An antibody Fv against a molybdopterin synthase sulfur carrier subunit

A phenylalanine on a beta strand stands out in this site on the molybdopterin synthase sulfur carrier subunit from Cerasicoccus. Around it lie methionines, another phenylalanine and several acidic residues. All structures and effects described here come from computer modelling, with nothing measured.

Target sequence: MKSVTMLYFAQLSAQAGCAEERWETDVSSLQELFAELKQQHTWTLSLNKVRFARNDAFCAADESFDDGDVLAIMPPMSGG

Starting antibody: VH: QVQLLESGAVLARPGTSVKISCKASGFLYKHFYIHWVKQRPGQGLEWIGGNDSATNKVMYDPKFQGRVTITADTSTSTVFMELSSLRSEDTAVYYCARVILGIFMYWGQGTLVTVSS VL: DIQMTQSPSSLSASVGDRVTITCKASQDISNALSWYQQKPEKAPKSLIYYADILEDGVPSRFSGSGSGTDYTLTISSLQPEDFATYYCLQTFTYPPTFGGGTKVEIK

Folding the sequences together gives this model.
């Protein structure tokens, strides 16, 4: 069981009803975590449209994360 | 409710120092990056300094290097900016802002510092 | 340091007009550009980040575009509440640098 701090931006924040929340999970990758959050918050964006950041640095969706991490999910950006 | 609350307005004499506080509340993440921005009356925004997330060191604009010190008290979720050797051009509103992934997401209400003889 | 040249410095427009504000960076900033709105005696407010992502709660008449060195904020149909000063900010390299600002006045 990991406990992380989630940060949401733009439409993801609006749909979740919060910009930040604590989230407890047993999954190991960011993409699995996104699936849990998408179900809970009924997000419409698919995995391939979002960007992830771990501890203030952008990262890949197949990365793992640790207990106590601060994780961010952003909607699509142009360029990059 | 996420807030950055700055300390009250200051009237200071030239050559003295001022220390402004920025207290964060409602944030779940205890490690947050606060940056400071200066705005002289009728003028634009000017970055002063802030904690760099990549290095975890405080970075300063060279214009302020040597006169400004940014410190934090994590037990009270408060960041401080101290500006020394005050002069008339230091009369300004000083904003703190929480920076996430380079985005100045949340701003304090601003602290007016007035430097007069 | 990266210079941000923002233009125009001020403009007047009528309600319903399309307004365009530009920022030019002295070097490629890879879309690390955000836009802020500031009303008199208020703190700045985030509008757009990473060139074109609209902050939650910002009206859809606001949009951002651009890449490389050239970036644009557009208000598609100006409203009375859009009277404000607008700033761009690059955060690609230290020090972060603001554009000079654009004061938008409603005729």
């Amino acid at each position: 069981m990991k406990s992380v701090t989630m940060l949401y931006f733009a439409q993801l924040s609006a749909q979740a009803g919060c910009a930040e929340e604590r989230w407890e999970t047993d999954v190991s990758s960011l993409q699995e975590l996104f699936a849990e959050l998408k179900q809970q918050h009924t997000w419409t964006l698919s995995l391939n449209k979002v960007r992830f950041a771990r501890n203030d640095a952008f990262c890949a969706a197949d990365e793992s994360f640790d207990d106590g991490d601060v994780l961010a999910i952003m909607p699509p950006m142009s360029g990059g | 409710q996420v807030q950055l609350l700055e300390s009250g307005a200051v009237l200071a004499r030239p050559g003295t120092s001022v220390k402004i506080s920025c207290k964060a509340s409602g944030f779940l993440y205890k490690h947050f990056y606060i940056h400071w921005v200066k705005q002289r009356p009728g003028q634009g925004l000017e970055w002063i300094g802030g904690n760099d997330s990549a290095t975890n060191k405080v970075m300063y604009d060279p214009k302020f290097q040597g006169r400004v010190t940014i410190t934090a008290d994590t037990s009270t979720s408060t960041v401080f900016m101290e500006l020394s050797s005050l002069r008339s051009e230091d009369t300004a509103v000083y904003y703190c802002a929480r920076v996430i992934l380079g985005i100045f997401m949340y701003w304090g209400q601003g602290t007016l510092v007035t430097v007069s003889s | 340091d990266i210079q941000m040249t923002q233009s125009p410095s001020s403009l007047s427009a009528s309600v319903g007009d399309r307004v365009t504000i530009t920022c030019k960076a002295s070097q490629d900033i890879s879309n690390a550009l955000s836009w802020y709105q500031q009303k008199p005696e208020k703190a700045p407010k985030s509008l757009i980040y990473y060139a074109d992502i609209l902050e939650d709660g910002v009206p859809s008449r606001f949009s951002g575009s651009g890449s490389g060195t050239d970036y644009t904020l557009t208000i598609s149909s100006l409203q009375p509440e859009d009277f404000a000063t607008y700033y761009c900010l690059q955060t690609f390299t230290y020090p972060p640098t603001f554009g000079g600002g654009t004061k938008v006045e409603i005729k």

HC and LC mark the antibody's heavy and light chains, and unmarked residues belong to the target. Numbering is sequential along each chain. Each candidate makes one swap in the running best, initially the starting antibody.

What does HC R98E, a charge reversal in CDR-H3, do?

Prediction: The modelled interface deteriorates sharply. HC Arg98 forms a salt bridge with Glu20, whereas the glutamate candidate cannot be placed reliably on the target. Facing one carboxylate with another probably turns attraction into repulsion.

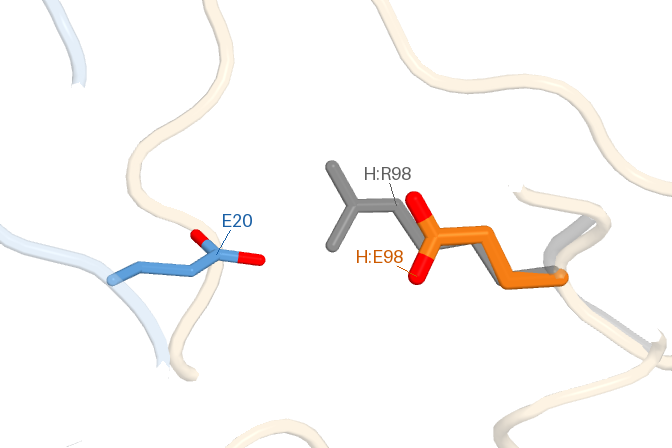
HC R98E laid onto the earlier design's pose near Glu20, with the old side chain gray, the new one orange and the target blue. These views use one predicted model apiece and draw its polar contacts as dashes; the discussion ignores those that don't recur across predictions.

How does LC Y50S fare in CDR-L2?

Prediction: A large loss. LC Tyr50 rests against Phe58, Met74 and Met77, while serine only grazes Met77. Nearby contacts shift, and hydrogen bonds from LC Tyr49 and LC Asp52 disappear. Serine seems too small to cover this hydrophobic patch.

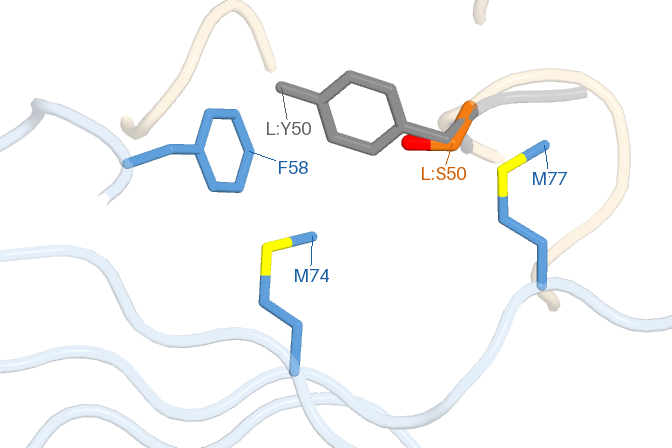
LC Y50S with Phe58, Met74 and Met77.

What follows from HC Y33R in CDR-H1?

Prediction: Computed binding goes down. HC Tyr33 lies against Asp56 in a target loop, and arginine replaces that packing with a salt bridge. An exposed ion pair may not repay the cost of shedding water and immobilizing a flexible side chain.

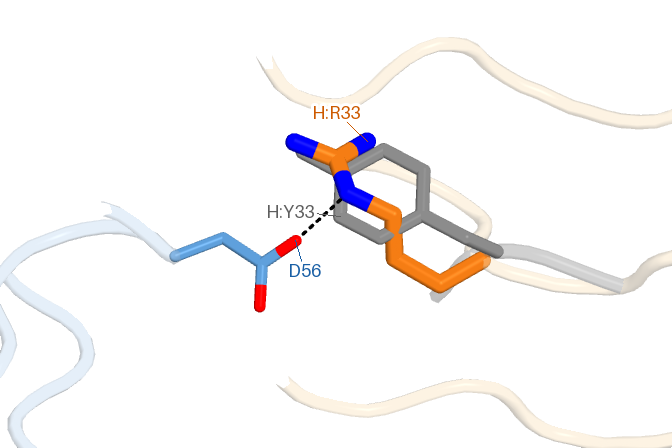
HC Y33R beside Asp56.

What about a smaller ring in CDR-L2, LC Y50H?

Prediction: This is expected to hurt badly. Histidine keeps tyrosine's contacts with Met74 and Met77 but loses Phe58. Its more compact, polar ring apparently cannot span the patch.

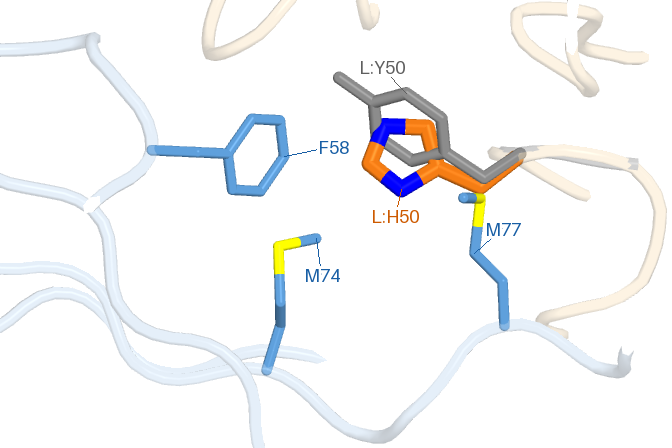
LC Y50H with Phe58, Met74 and Met77.

And a larger ring there, LC Y50W?

Prediction: Again, a steep loss. Tryptophan retains Phe58 and Met77 but gives up Met74, and LC Asp56 parts from Ala10. Taken with serine and histidine, this suggests that tyrosine's particular shape matters more than bulk or aromaticity alone.

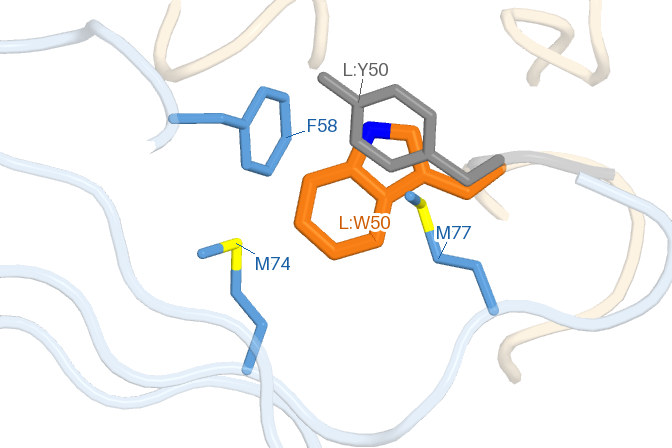
LC Y50W with Phe58, Met74 and Met77.

What happens with LC E55L, further along CDR-L2?

Prediction: Computed binding falls steeply. LC Glu55 merely brushes Ala10, yet with leucine no dependable arrangement of the complex emerges. So faint a contact does not explain the result, though the glutamate might support the antibody's own loop.

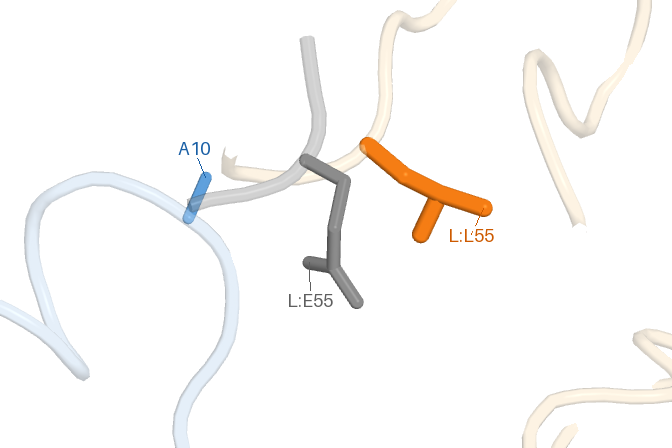
LC E55L near Ala10.

How does the isomer swap HC I103L play out in CDR-H3?

Prediction: The modelled interface deteriorates greatly. HC Ile103 presses on Phe9, the site's prominent strand phenylalanine, but leucine makes no consistent contact with the target. The side chains are equal in size, so isoleucine's branch near the backbone probably supplies the fit.

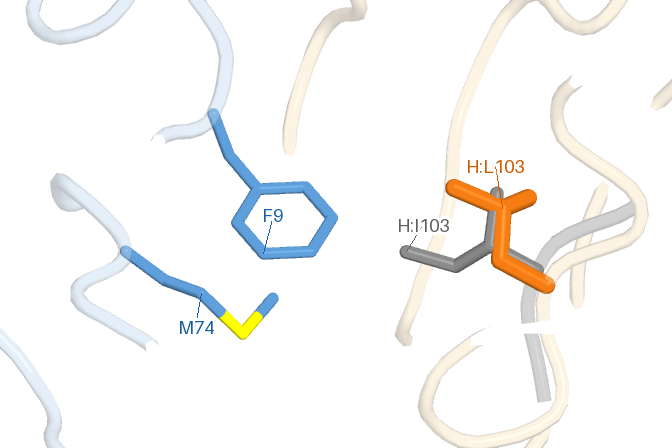
HC I103L with Phe9 and Met74.

What is the effect of LC N31S in CDR-L1?

Prediction: Computed binding holds about level, and the swap is not kept. LC Asn31 hydrogen-bonds to the backbone of Ser78, while serine finds no lasting partner. LC Asp52 also loses its bond to Ser78, as HC Tyr29 picks up Thr5 and LC Ile53 picks up Pro75. The bonds to the target's tail may be worth little, or the new packing may offset them.

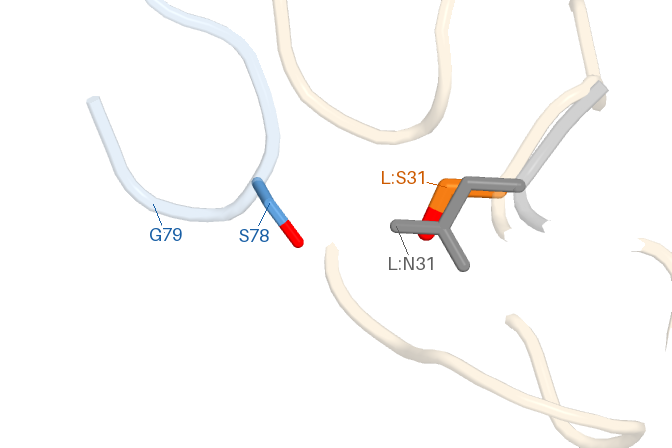
LC N31S near Ser78 and Gly79.

Where does LC I53F, in CDR-L2, lead?

Prediction: To a large loss. LC Ile53 nestles against Met74 and Met77. Phenylalanine keeps Met77 but trades Met74 for Pro75 and Pro76. Meanwhile LC Tyr50 loses Met77, HC Leu101 loses Phe58, and HC Tyr33 loses Asp56, suggesting that the bulky ring unsettles both chains.

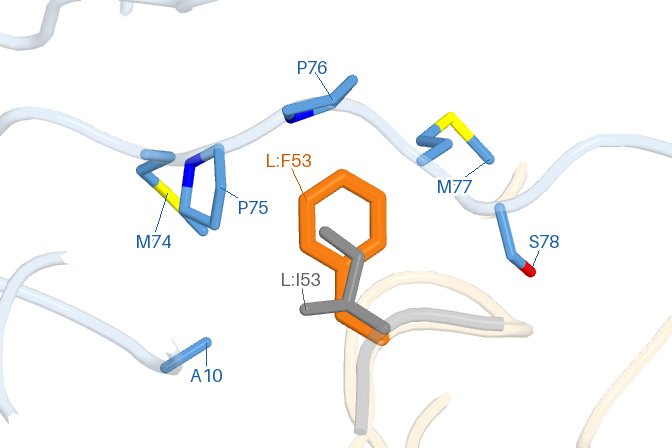
LC I53F with Ala10 and the stretch from Met74 to Ser78.

How does the framework swap LC Y49T turn out?

Prediction: It is expected to hurt severely. LC Tyr49 leans on Phe9 and hydrogen-bonds to the backbone of Ala10. Threonine holds no stable target contact, and neighboring LC Tyr50 loses Phe58. The short side chain presumably leaves a gap, though this swap removes the ring and the bond together.

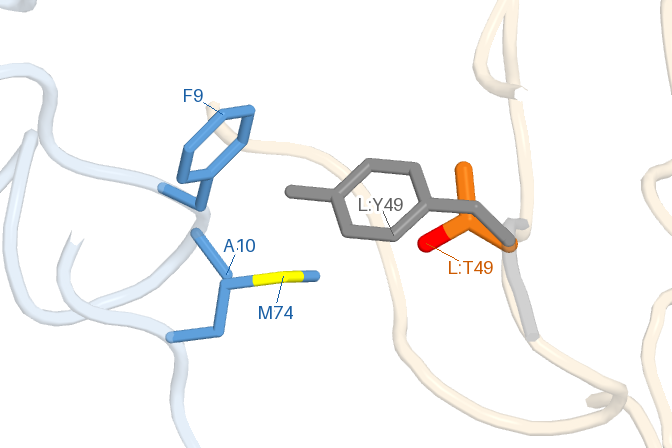
LC Y49T with Phe9, Ala10 and Met74.

What comes of HC Y29A in CDR-H1?

Prediction: The modelled interface improves, and this candidate becomes the running best. Alanine touches Val70 just as tyrosine does, so the contacts leave the gain unexplained. Perhaps the loop settles more easily without the ring.

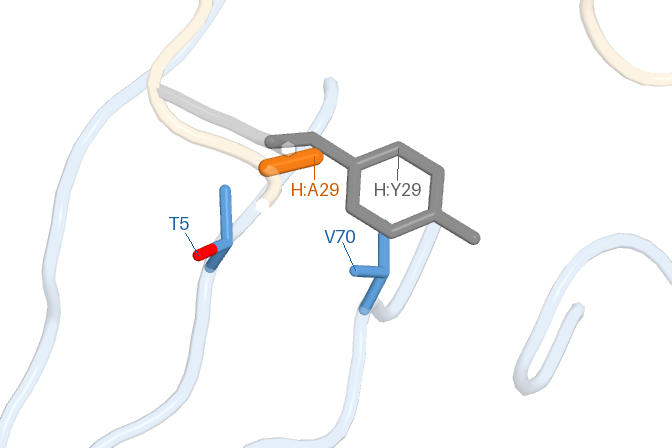
HC Y29A with Thr5 and Val70.

With HC Ala29 in place, what does LC Y49F do?

Prediction: Essentially no change, so tyrosine stays. In this background LC Tyr49 touches Met74 as well as Phe9, and phenylalanine preserves both contacts. The hydrogen bond to Ala10 goes, as does HC Leu101's contact with Phe9. Set beside threonine, this points to the ring as the important part.

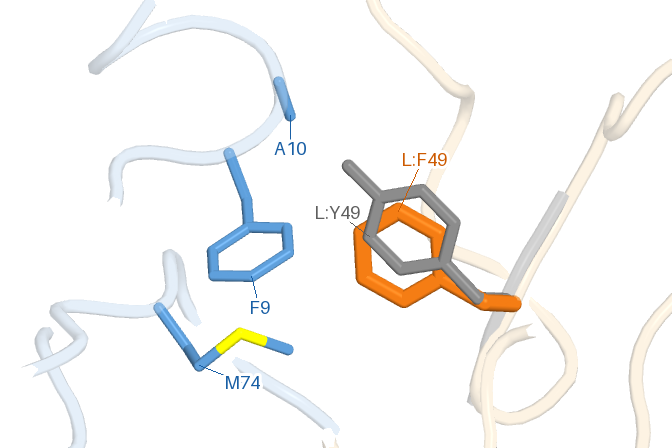
LC Y49F with Phe9, Ala10 and Met74.

How does an acid in CDR-L2, LC Y50E, compare?

Prediction: Computed binding drops sharply. Where tyrosine covers Phe58, Met74 and Met77, glutamate leaves the position of the whole antibody uncertain. Like the other replacements it lacks tyrosine's shape, and burying its charge against nonpolar side chains is probably costly too.

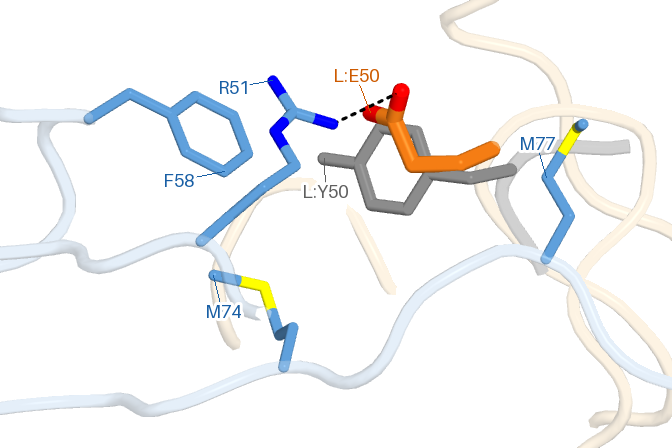
LC Y50E with Arg51, Phe58, Met74 and Met77.

What results from HC L28V in CDR-H1?

Prediction: A gain, making this candidate, which also carries HC Ala29, the running best. Like leucine, valine sits against Glu20 and Glu21 and makes a backbone hydrogen bond to Glu20. HC Ala29 loses Val70. These contacts offer no clear reason, although valine's preference for extended backbones may suit a position alongside a target strand.

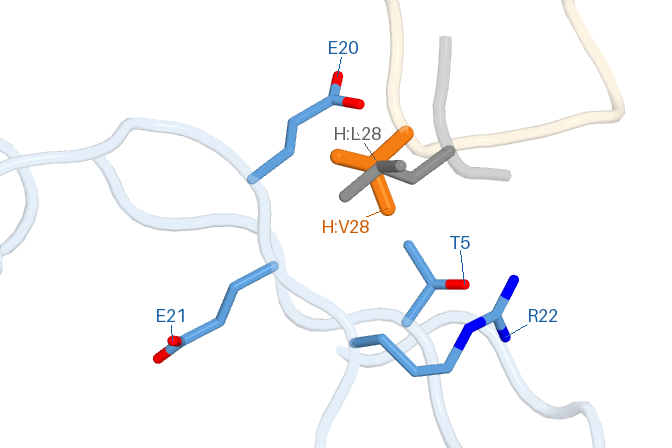
HC L28V with Thr5, Glu20, Glu21 and Arg22.

What does HC M105L bring to CDR-H3?

Prediction: The modelled interface deteriorates. HC Met105 fits against Phe9, which leucine scarcely reaches. HC Ile100 gains Leu7 and LC Tyr49 touches Met74, but apparently without compensating. Methionine's longer, flexible chain probably meets the ring more easily.

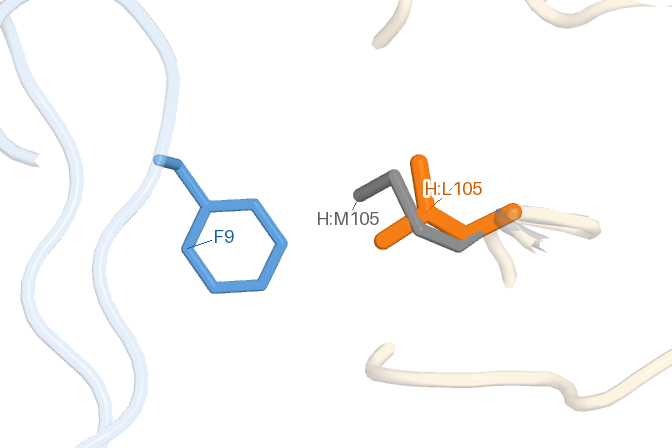
HC M105L beside Phe9.

The best design overall carries HC L28V/Y29A. Its predicted binding is far better than the starting antibody's, and its interface is modelled with confidence.

Final antibody: VH: QVQLLESGAVLARPGTSVKISCKASGFVAKHFYIHWVKQRPGQGLEWIGGNDSATNKVMYDPKFQGRVTITADTSTSTVFMELSSLRSEDTAVYYCARVILGIFMYWGQGTLVTVSS VL: DIQMTQSPSSLSASVGDRVTITCKASQDISNALSWYQQKPEKAPKSLIYYADILEDGVPSRFSGSGSGTDYTLTISSLQPEDFATYYCLQTFTYPPTFGGGTKVEIK

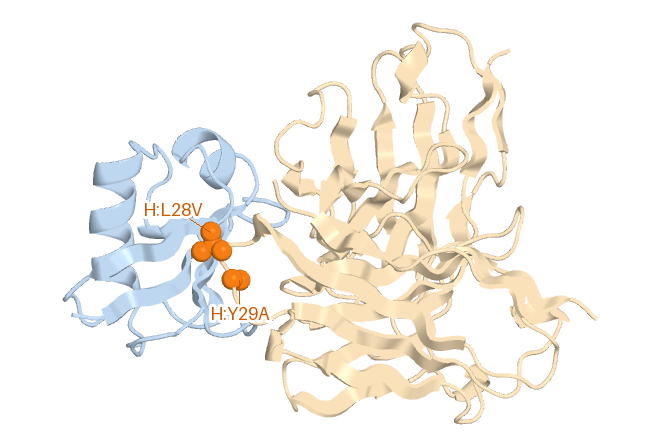
The final complex, with the target pale blue, the antibody pale orange and the side chains changed by HC L28V/Y29A as orange spheres.

The predictions favor a closely fitted hydrophobic surround for Phe9: isoleucine at HC 103, methionine at HC 105, and tyrosine or phenylalanine at LC 49. HC Ile100 and HC Leu101 also line this surface, though neither was varied. The patch formed by Phe58, Met74 and Met77 prefers tyrosine at LC 50, with isoleucine rather than phenylalanine at LC 53.

Among the polar positions, the models favor arginine at HC 98 opposite Glu20, tyrosine at HC 33 against Asp56, and glutamate at LC 55, while LC 31 tolerates serine. The predicted gains come from smaller side chains, valine at HC 28 and alanine at HC 29, whose backbone hydrogen bonds both reach Glu20 in the final model. On this evidence, avoid acids facing Glu20 or the methionine patch, removal of the LC 49 ring, and seemingly conservative swaps to leucine at HC 103 or HC 105.